Biochemist: What I want to cover is one face of cathepsin L.1, a cysteine protease. A short helix carries proline, glutamine and phenylalanine, and the loops around it add tryptophans, glycines and a few acidic residues. So it is largely greasy, with some charge at the rim. The binder is an antibody Fv, H: for the heavy chain and L: for the light, numbered straight along each chain.

Target, cathepsin L.1: MSIRNKYRFLVAILFFDFLFSDGQCRYNPGNIGAKCTGYVDVNQGDEDALKEAVATIGPVSVAIDAFSPSFQFYDSGVYDEPECSSTFLTHGVLAVGYGTENGQDYWLVKNSWGLGWGENGYIRMSRNKSNQCGIATKASYPLV

Starting design: VH: EVKLQESGGGLVQPGGSLKLSCATSGFTFGSYSMYWVRQTPEKRLEWVAYINGGGNYKYYPDTVKGRFTISRDNAKNTLYLQMSRLKSEDTAMYYCARLDYGIVLDYWGQGTTVTVSS VL: DIVLTQSPSSLSASLGDTITITCHASQNIRKKISWYQQKPGNIPKLLIYKADFLDTGVPSRFSGSGSGTGFTLTISSLQPEDIATYYCQQVKTVQVTFGGGTKLEIK

Modelled complex:
Amino acid sequence: MSIRNKYRFLVAILFFDFLFSDGQCRYNPGNIGAKCTGYVDVNQGDEDALKEAVATIGPVSVAIDAFSPSFQFYDSGVYDEPECSSTFLTHGVLAVGYGTENGQDYWLVKNSWGLGWGENGYIRMSRNKSNQCGIATKASYPLV
Amino acid sequence: EVKLQESGGGLVQPGGSLKLSCATSGFTFGSYSMYWVRQTPEKRLEWVAYINGGGNYKYYPDTVKGRFTISRDNAKNTLYLQMSRLKSEDTAMYYCARLDYGIVLDYWGQGTTVTVSS
Amino acid sequence: DIVLTQSPSSLSASLGDTITITCHASQNIRKKISWYQQKPGNIPKLLIYKADFLDTGVPSRFSGSGSGTGFTLTISSLQPEDIATYYCQQVKTVQVTFGGGTKLEIK
Repeated sequence: MSIRNKYRFLVAILFFDFLFSDGQCRYNPGNIGAKCTGYVDVNQGDEDALKEAVATIGPVSVAIDAFSPSFQFYDSGVYDEPECSSTFLTHGVLAVGYGTENGQDYWLVKNSWGLGWGENGYIRMSRNKSNQCGIATKASYPLV
Repeated sequence: EVKLQESGGGLVQPGGSLKLSCATSGFTFGSYSMYWVRQTPEKRLEWVAYINGGGNYKYYPDTVKGRFTISRDNAKNTLYLQMSRLKSEDTAMYYCARLDYGIVLDYWGQGTTVTVSS
Repeated sequence: DIVLTQSPSSLSASLGDTITITCHASQNIRKKISWYQQKPGNIPKLLIYKADFLDTGVPSRFSGSGSGTGFTLTISSLQPEDIATYYCQQVKTVQVTFGGGTKLEIK
């Protein structure tokens, strides 16, 4: 197993199995999952609500349009892709922080494609640019 | 174990058509962008097509644009290259290769030979 | 397109030698370069990605370095099984390109 694959495995398992099961909380000694009582959905498309959730709860599960080659080939900087969809979501990731660089607001997003991708496995995605790539379209976190 | 296996190569006349296939296993095929890369008789390596995991982004170099079409069937874990109006310059070993999320082409198939000769 | 200029085009060296192969990019590609080994009759095999990360199972006598436009592959303690052609390849954009190759022969 390559080092690249090992790091991807760790990131993906910790969050997506918990948040993308069929809307049911599941715990079973032989199954992947965690005890929870439900989910909180962030208001659809509301980047201010997502910012509040990230600031108070911590990591928030989000879905984005990651089909553009610019996302696949992302290396560094604040990602700005005007052609991505805010409604056609293709990939689940984690919004773990936010900030501003050179007047451009961004989300700090943890991806599941290993430490070799992007900024050590992270991408900074444009924030407050009309819900770009749908980052606030389907955001949720578990109640545990 | 990741496996890629090309097929469909052969001898074809100039102006002819050929369809290549790449059977894949050992990974979630629909999650990965794929390339067709060819190696000429002079041993030069060249990309000839790209397709993303969803199949909705496809790119080609100018040398083959309009003549080659990449496609995928994620249910069958198979990548395709339809080649038309073939030229002698298209003679090469054709590989399918997996893109590791913008990092590297990490797995290559064994290749299939296309010879365009009158 | 990003042009990769690889040199030398061929190289002859003795067992145990250390050799270097260079790859120059026509524009800044940061560290988005890989090195492949192709032994006679075989398919290309990944050695190094992201300029200096060894792929799993690759001997530590292979190393890569560089950033921006200039990159090197170093092979120390040459072994008979290192007879191959070596290619650099950039993945900065979807339009990936390869160097012209370096054919390594061992005296």

Structural biologist: One caution first: no measured affinities support anything here, and the structures and the binding outcomes alike are computed. In the starting model, H:Tyr50, H:Tyr57 and H:Tyr59 pack on target Pro69, while H:Leu99 and L:Val94 pack on target Phe73. H:Ile103 lies against target Gly116 and Trp117. At the rim, L:Arg30 pairs with target Asp75, and H:Asp100 with target Arg4 and Arg8.

Biochemist: Start with the charged loops. If we make H:Asp100→Thr + L:Arg30→Tyr + L:Lys32→Tyr, do we lose affinity?

Structural biologist: Yes, predicted affinity falls a long way, so the starting design stays the working design. H:Asp100, in CDR-H3, holds its two arginines by salt bridges, and L:Arg30, in CDR-L1, holds target Asp75. L:Lys32, also in CDR-L1, only grazes target Phe73, Tyr74 and Asp75. The variant has no reliable modelled pose, so its new contacts can't be read. Threonine and tyrosine carry no charge to replace those salt bridges, which may be part of the problem.

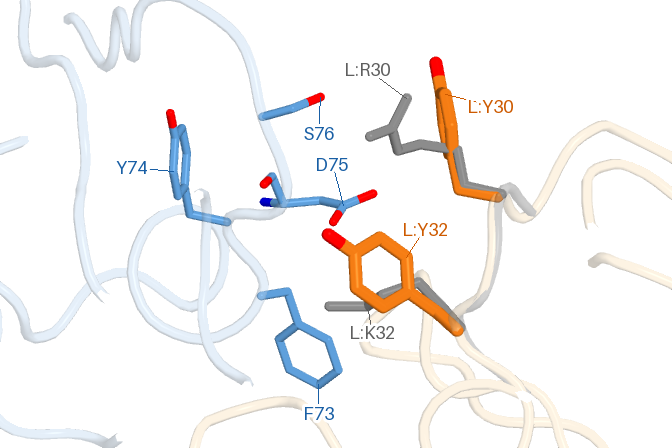
L:Lys32→Tyr and L:Arg30→Tyr near target Phe73, Tyr74, Asp75 and Ser76, with the old side chains gray, the new ones orange and the target blue; the variant is laid onto the earlier design's pose. These views use one predicted model apiece and draw its polar contacts as dashes; the text counts only contacts that most of the models share.

Biochemist: Is H:Val104→Ser + L:Val91→Ser something I'd regret ordering, binding-wise?

Structural biologist: No, binding is predicted to improve, and both mutations go into the working design. H:Val104, in CDR-H3, merely brushes target Arg4, and the serine there makes no lasting contact. In CDR-L3, L:Val91 grazes target Phe73, whereas L:Ser91 packs against it. L:Lys50 also adds a hydrogen bond to the backbone of target Gly118. Those gains fit the result, but the two serines can't be credited separately.

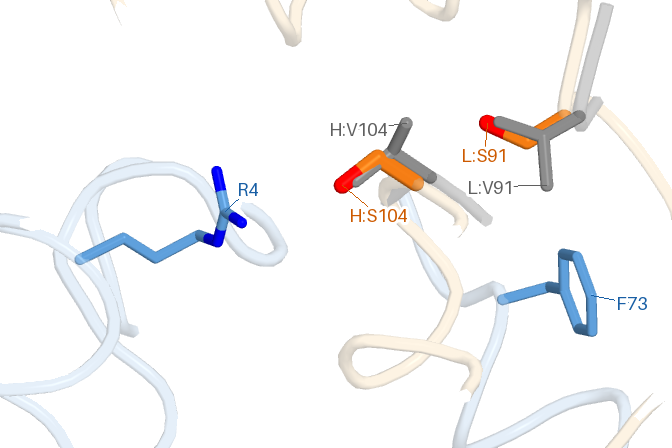
L:Val91→Ser and H:Val104→Ser, with target Arg4 and Phe73.

Biochemist: Would H:Asp106→Asn + L:Ser91→Lys disrupt binding to the target?

Structural biologist: Yes, severe disruption is predicted, and the working design is unchanged. H:Asp106, in CDR-H3, paired with target Arg4 at the start but has no lasting contact in the working design. L:Ser91 packs on target Phe73. The model can't place this variant with confidence. A long, charged lysine may suit the spot beside that phenylalanine poorly, though the asparagine came along too.

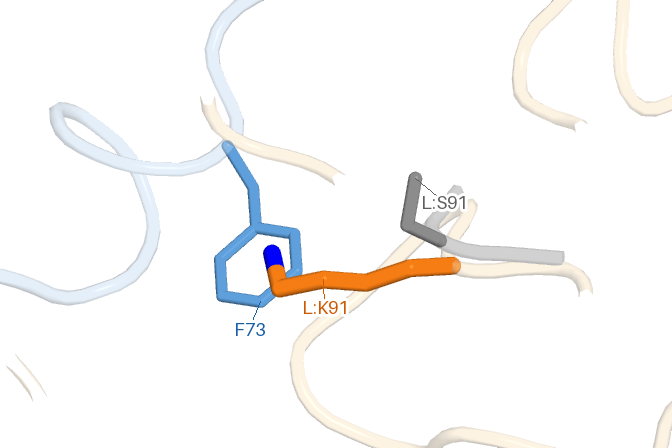
L:Ser91→Lys beside target Phe73, the variant laid onto the earlier design's pose.

Biochemist: Could H:Tyr101→Val + L:Arg30→Leu + L:Lys92→Trp give the binder a tighter hold on the target?

Structural biologist: No, a much looser hold is predicted, and we keep the working design. In CDR-H3, H:Val101 still packs on target Trp113, as the tyrosine did, but the backbone hydrogen bond from position 101 to target Trp117 is gone. L:Leu30 still touches target Asp75 without the salt bridge, since leucine has no charge to offer. L:Trp92, in CDR-L3, only grazes target Phe73, just like the lysine. H:Gly102 also loses its backbone hydrogen bond with target Gln72. New contacts to Gln72 from H:Leu99, H:Asp100 and H:Ile103 don't make up for it.

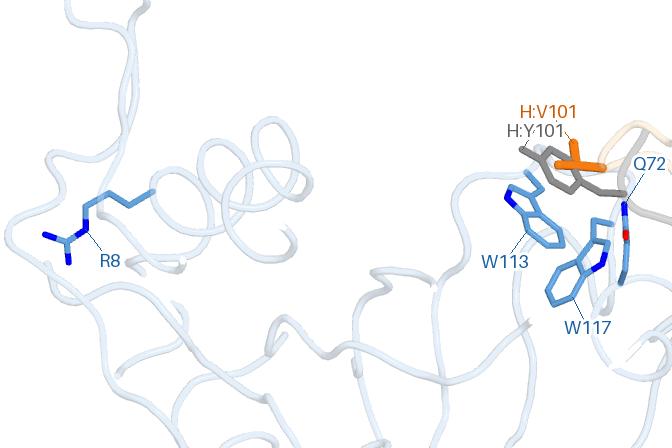
H:Tyr101→Val, with target Arg8, Gln72, Trp113 and Trp117.

Biochemist: If we make L:Arg30→Leu + L:Lys50→Gln, do we lose affinity?

Structural biologist: Yes, affinity is predicted to fall, plainly rather than drastically, and neither mutation is kept. L:Leu30 again gives up the salt bridge to target Asp75. L:Lys50, in CDR-L2, reaches the backbone of target Gly116 and Gly118; glutamine keeps only the Gly116 bond. L:Lys92 forms a new salt bridge with Asp75, but that evidently isn't enough. Glutamine is shorter than lysine and uncharged, which may explain its poorer reach.

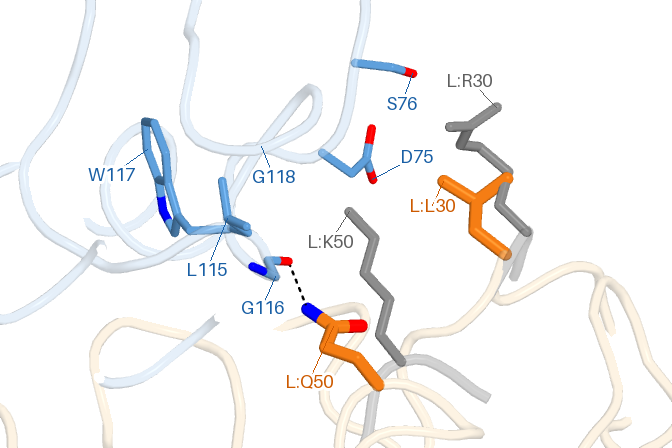
L:Lys50→Gln and L:Arg30→Leu, with target Asp75, Ser76, Leu115, Gly116, Trp117 and Gly118.

Biochemist: Is H:Gly30→Ile + L:Val94→Pro something I'd regret ordering, binding-wise?

Structural biologist: No, the prediction is better binding, and both join the working design. H:Gly30, in CDR-H1, barely meets target Phe67, while isoleucine packs on it. In CDR-L3, L:Pro94 keeps valine's packing on target Phe73. H:Tyr57 gives up its contacts with target Phe67 and Ser68, so there is a cost. Greasy isoleucine against phenylalanine is a sensible match, but the proline may contribute as well.

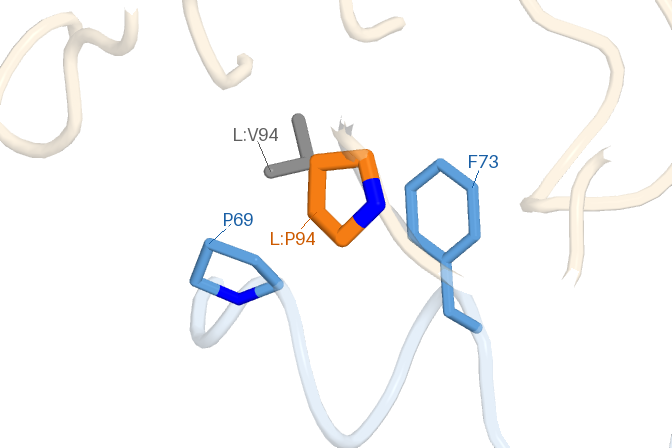
L:Val94→Pro, with target Pro69 and Phe73.

Biochemist: Would H:Tyr57→Lys + L:Ser91→Ile + L:Lys92→Val disrupt binding to the target?

Structural biologist: Yes, weaker binding is predicted, and the working design stands. The contacts don't show why. In CDR-H2, H:Lys57 keeps tyrosine's packing on target Pro69 and adds a salt bridge with target Glu83. L:Ile91 packs on target Phe73, which L:Ser91 now only grazes, and L:Val92 touches Phe73 as lightly as the lysine did. Losing the aromatic ring at H:57 may matter, but that is a guess.

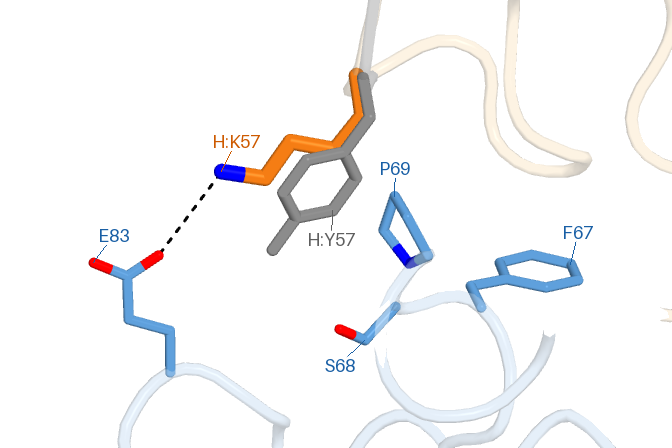
H:Tyr57→Lys, with target Phe67, Ser68, Pro69 and Glu83.

Biochemist: Could H:Tyr50→Ala + L:Pro94→Leu give the binder a tighter hold on the target?

Structural biologist: No, the predicted hold is far looser, so both are dropped. H:Tyr50, in CDR-H2, packs on target Pro69 and Phe73 together; alanine has no lasting contact with either. L:Leu94 covers both residues, and H:Ile103 gains target Gly116, yet the design still suffers. Alanine is probably too small to fill tyrosine's place.

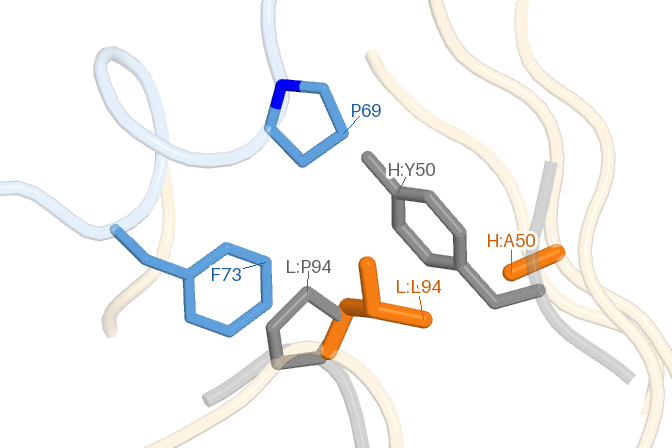
L:Pro94→Leu and H:Tyr50→Ala, with target Pro69 and Phe73.

Biochemist: If we make H:Tyr101→Phe + H:Gly102→Ala, do we lose affinity?

Structural biologist: Yes, a plain loss is predicted, and the working design is kept. H:Phe101 packs on target Trp113 just as the tyrosine does. Next to it in CDR-H3, H:Ala102 loses glycine's backbone-to-backbone hydrogen bond with target Gln72. H:Ile103 picks up Gln72 and Phe73. The missing hydrogen bond is a plausible cause, though phenylalanine also lacks tyrosine's hydroxyl.

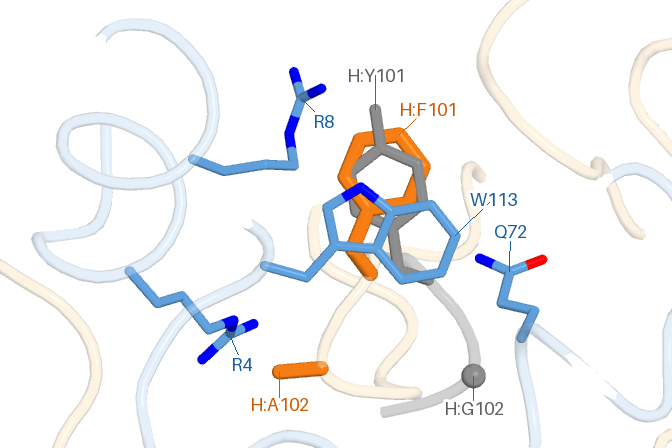
H:Tyr101→Phe and H:Gly102→Ala, with target Arg4, Arg8, Gln72 and Trp113, the old binder laid onto the new pose.

Biochemist: Is H:Tyr35→Phe + H:Gly53→Pro something I'd regret ordering, binding-wise?

Structural biologist: Not really; predicted binding is about the same, so neither is adopted. H:Phe35, in CDR-H1, packs on target Phe73, which the tyrosine only skims. H:Pro53, in CDR-H2, packs on target Phe67 and Gln72, where glycine hardly reaches Phe67. H:Tyr57 also gains a hydrogen bond to target Glu83. Why these extra contacts bring no advantage isn't clear from the model.

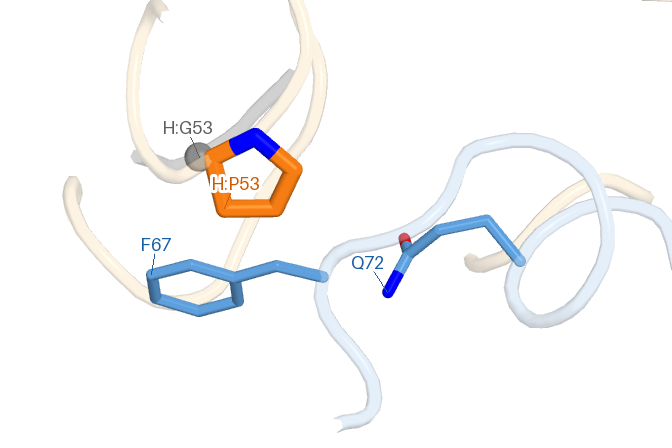
H:Gly53→Pro, with target Phe67 and Gln72, the old binder laid onto the new pose.

Biochemist: Would H:Tyr50→Trp + H:Tyr57→Leu disrupt binding to the target?

Structural biologist: Yes, badly, according to the prediction, and both tyrosines stay. H:Trp50 holds on to target Pro69 but loses Phe73. H:Leu57 still packs on Pro69, and H:Ile30 slips off target Phe67. Tryptophan may be too bulky where tyrosine touches both residues, while leucine gives up an aromatic ring; the shares can't be separated.

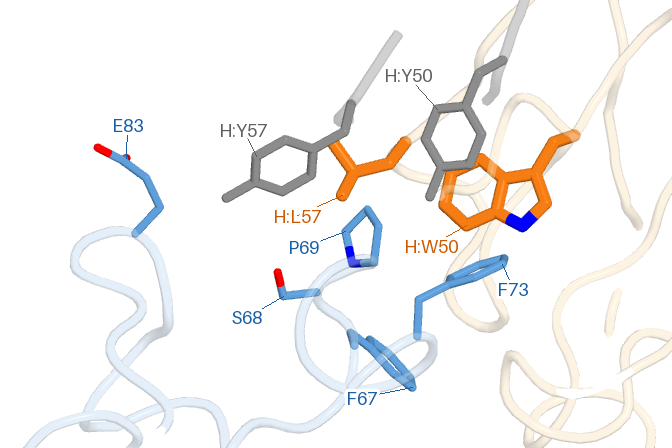
H:Tyr57→Leu and H:Tyr50→Trp, with target Phe67, Ser68, Pro69, Phe73 and Glu83.

Biochemist: Could H:Gly53→Pro + H:Leu99→Ile + H:Asp100→Asn give the binder a tighter hold on the target?

Structural biologist: Yes, a tighter hold is predicted, and all three enter the working design. H:Pro53 again packs on target Phe67 and Gln72. In CDR-H3, H:Ile99 stays on target Phe73 as leucine did. H:Asp100 has already lost its arginine contacts in the working design, and asparagine makes none. H:Ile103 gains target Gly116. The proline adds the clearest new contact, but it brought no gain alongside H:Tyr35→Phe, so it can't take sole credit.

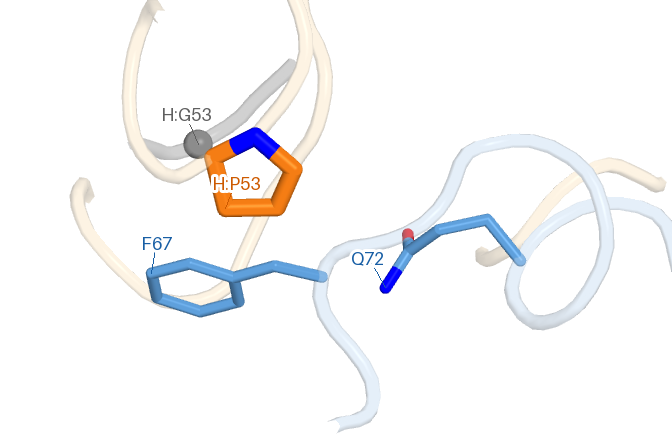
H:Gly53→Pro, with target Phe67 and Gln72.

Biochemist: If we make H:Ile103→Leu + L:Arg30→Thr, do we lose affinity?

Structural biologist: Yes, a large loss is predicted, and we stay with the working design. H:Ile103 packs on target Gly116 and Trp117; leucine leaves both for Phe73. L:Arg30 has a salt bridge to target Asp75 and a hydrogen bond to Ser76, while threonine just skims Asp75. The backbone hydrogen bonds from H:Tyr101 and H:Gly102 vanish too. Threonine is short and uncharged, so it can't stand in for arginine, but the leucine may be equally to blame.

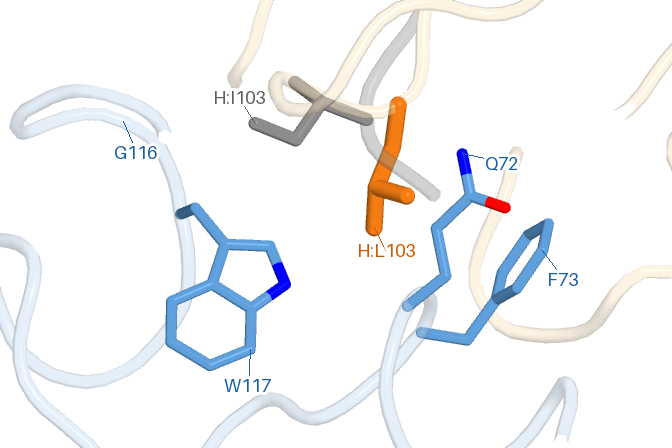
H:Ile103→Leu, with target Gln72, Phe73, Gly116 and Trp117.

Biochemist: Is H:Ser33→His + L:Pro94→Leu something I'd regret ordering, binding-wise?

Structural biologist: Probably; much worse binding is predicted, and neither is kept. H:Ser33, in CDR-H1, only brushes target Gln72, whereas histidine packs on it and hydrogen-bonds to it. L:Leu94 spreads over target Pro69 and Phe73. Meanwhile H:Tyr50 loses Phe73, H:Pro53 loses Gln72 and H:Tyr59 loses Pro69. The larger side chains may gain their contacts at the expense of neighbors.

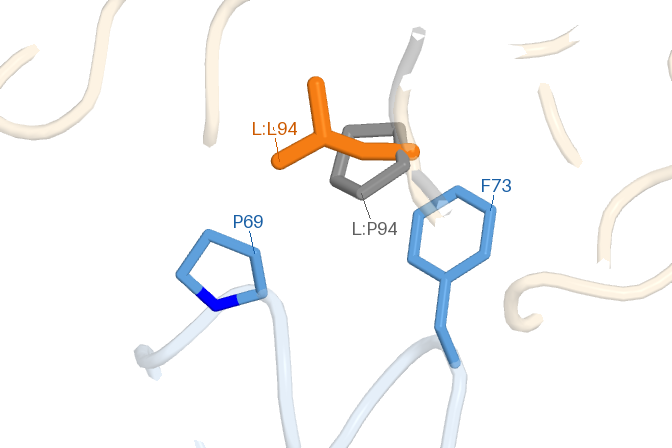
L:Pro94→Leu, with target Pro69 and Phe73.

Biochemist: Would H:Ser31→Lys + H:Ile99→Val + L:Pro94→Gly disrupt binding to the target?

Structural biologist: Yes, heavy disruption is predicted, and the working design holds. H:Lys31, in CDR-H1, reaches target Leu14 and forms a salt bridge with Asp17. But H:Val99 has no lasting contact, and L:Gly94 only grazes target Phe73, where isoleucine and proline both packed. Two smaller side chains leave that phenylalanine less covered, a likely reason for the loss.

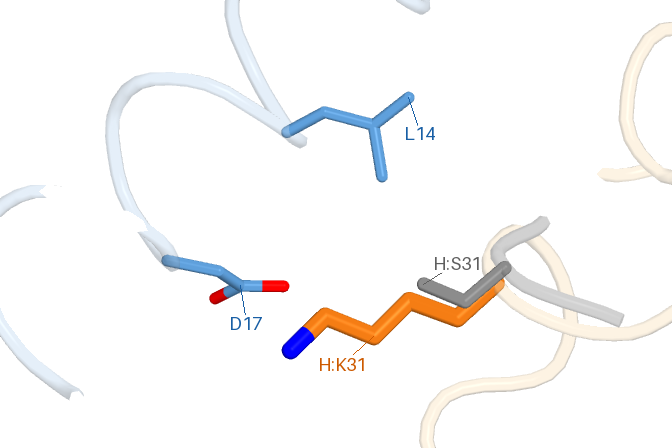
H:Ser31→Lys, with target Leu14 and Asp17, the old binder laid onto the new pose.

Biochemist: Could H:Ser33→Arg + L:Thr93→Glu give the binder a tighter hold on the target?

Structural biologist: No, a far looser hold is predicted, so both are rejected. H:Ser33 lightly touches target Gln72, and L:Thr93, in CDR-L3, lightly touches Phe73. The variant's pose is too uncertain to read contacts from. Bulk and charge brought into a closely packed area may be what hurts.

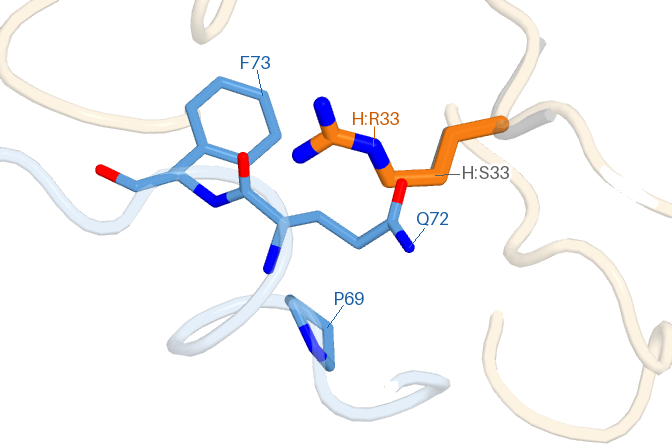
H:Ser33→Arg, with target Pro69, Gln72 and Phe73, the variant laid onto the earlier design's pose.

Biochemist: If we make H:Gly102→Glu + H:Ile103→Trp + L:Phe53→Tyr, do we lose affinity?

Structural biologist: Yes, a steep fall is predicted, and the working design remains. H:Glu102 packs on target Gly116 but loses glycine's backbone hydrogen bond with Gln72. H:Trp103 packs on target Phe73, Asp75 and Trp117 and hydrogen-bonds to the backbone of Gln72, yet drops Gly116. L:Phe53, in CDR-L2, has no lasting contact before or after. H:Tyr50 loses Phe73 and H:Pro53 loses Gln72, so the bulkier loop may disturb its surroundings.

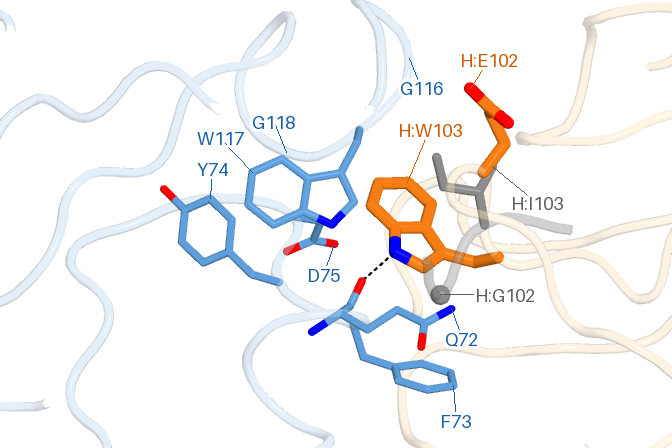
H:Gly102→Glu and H:Ile103→Trp, with target Gln72, Phe73, Tyr74, Asp75, Gly116, Trp117 and Gly118.

Biochemist: So which design comes out on top?

Structural biologist: The working design as it stands, with H:Gly30→Ile, H:Gly53→Pro, H:Leu99→Ile, H:Asp100→Asn, H:Val104→Ser, L:Val91→Ser and L:Val94→Pro. It is predicted to bind far better than the start.

Final design: VH: EVKLQESGGGLVQPGGSLKLSCATSGFTFISYSMYWVRQTPEKRLEWVAYINPGGNYKYYPDTVKGRFTISRDNAKNTLYLQMSRLKSEDTAMYYCARINYGISLDYWGQGTTVTVSS VL: DIVLTQSPSSLSASLGDTITITCHASQNIRKKISWYQQKPGNIPKLLIYKADFLDTGVPSRFSGSGSGTGFTLTISSLQPEDIATYYCQQSKTPQVTFGGGTKLEIK

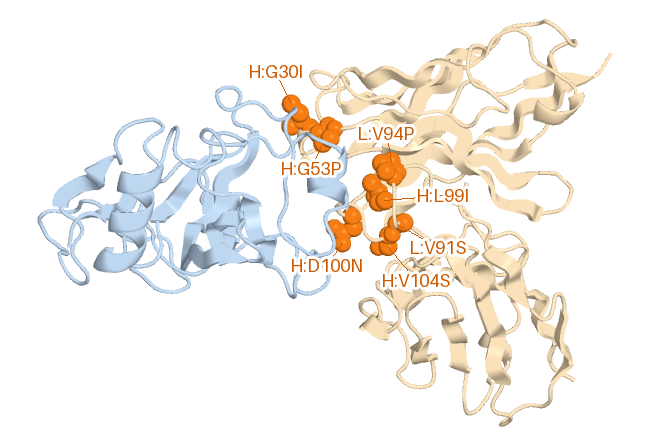
The whole final complex, with the target pale blue, the binder pale orange and the side chains that differ from the start as orange spheres.

Biochemist: What does this target want from a binder?

Structural biologist: The predictions favor snug, greasy cover over target Phe67, Pro69 and Phe73. Keep tyrosine at H:50 and H:57; every replacement tried there came with a loss. Isoleucine at H:30 and H:99 and proline at H:53 and L:94 suit the same patch. At H:103, isoleucine fits target Gly116 and Trp117, and both leucine and tryptophan fared worse.

At H:101 and H:102, tyrosine and glycine are the safer choices, with glycine's backbone bonded to target Gln72. On the light chain, keep a long positive side chain at L:30 for target Asp75, and lysine at L:50 for the backbone of Gly116 and Gly118.

Avoid bulk at H:33, lysine or isoleucine at L:91, and leucine or glycine at L:94. Don't simply count contacts either, because several variants gained some and still lost predicted affinity. Most of these mutations were tried in company, so treat each position's share as a reasonable inference, not a settled fact.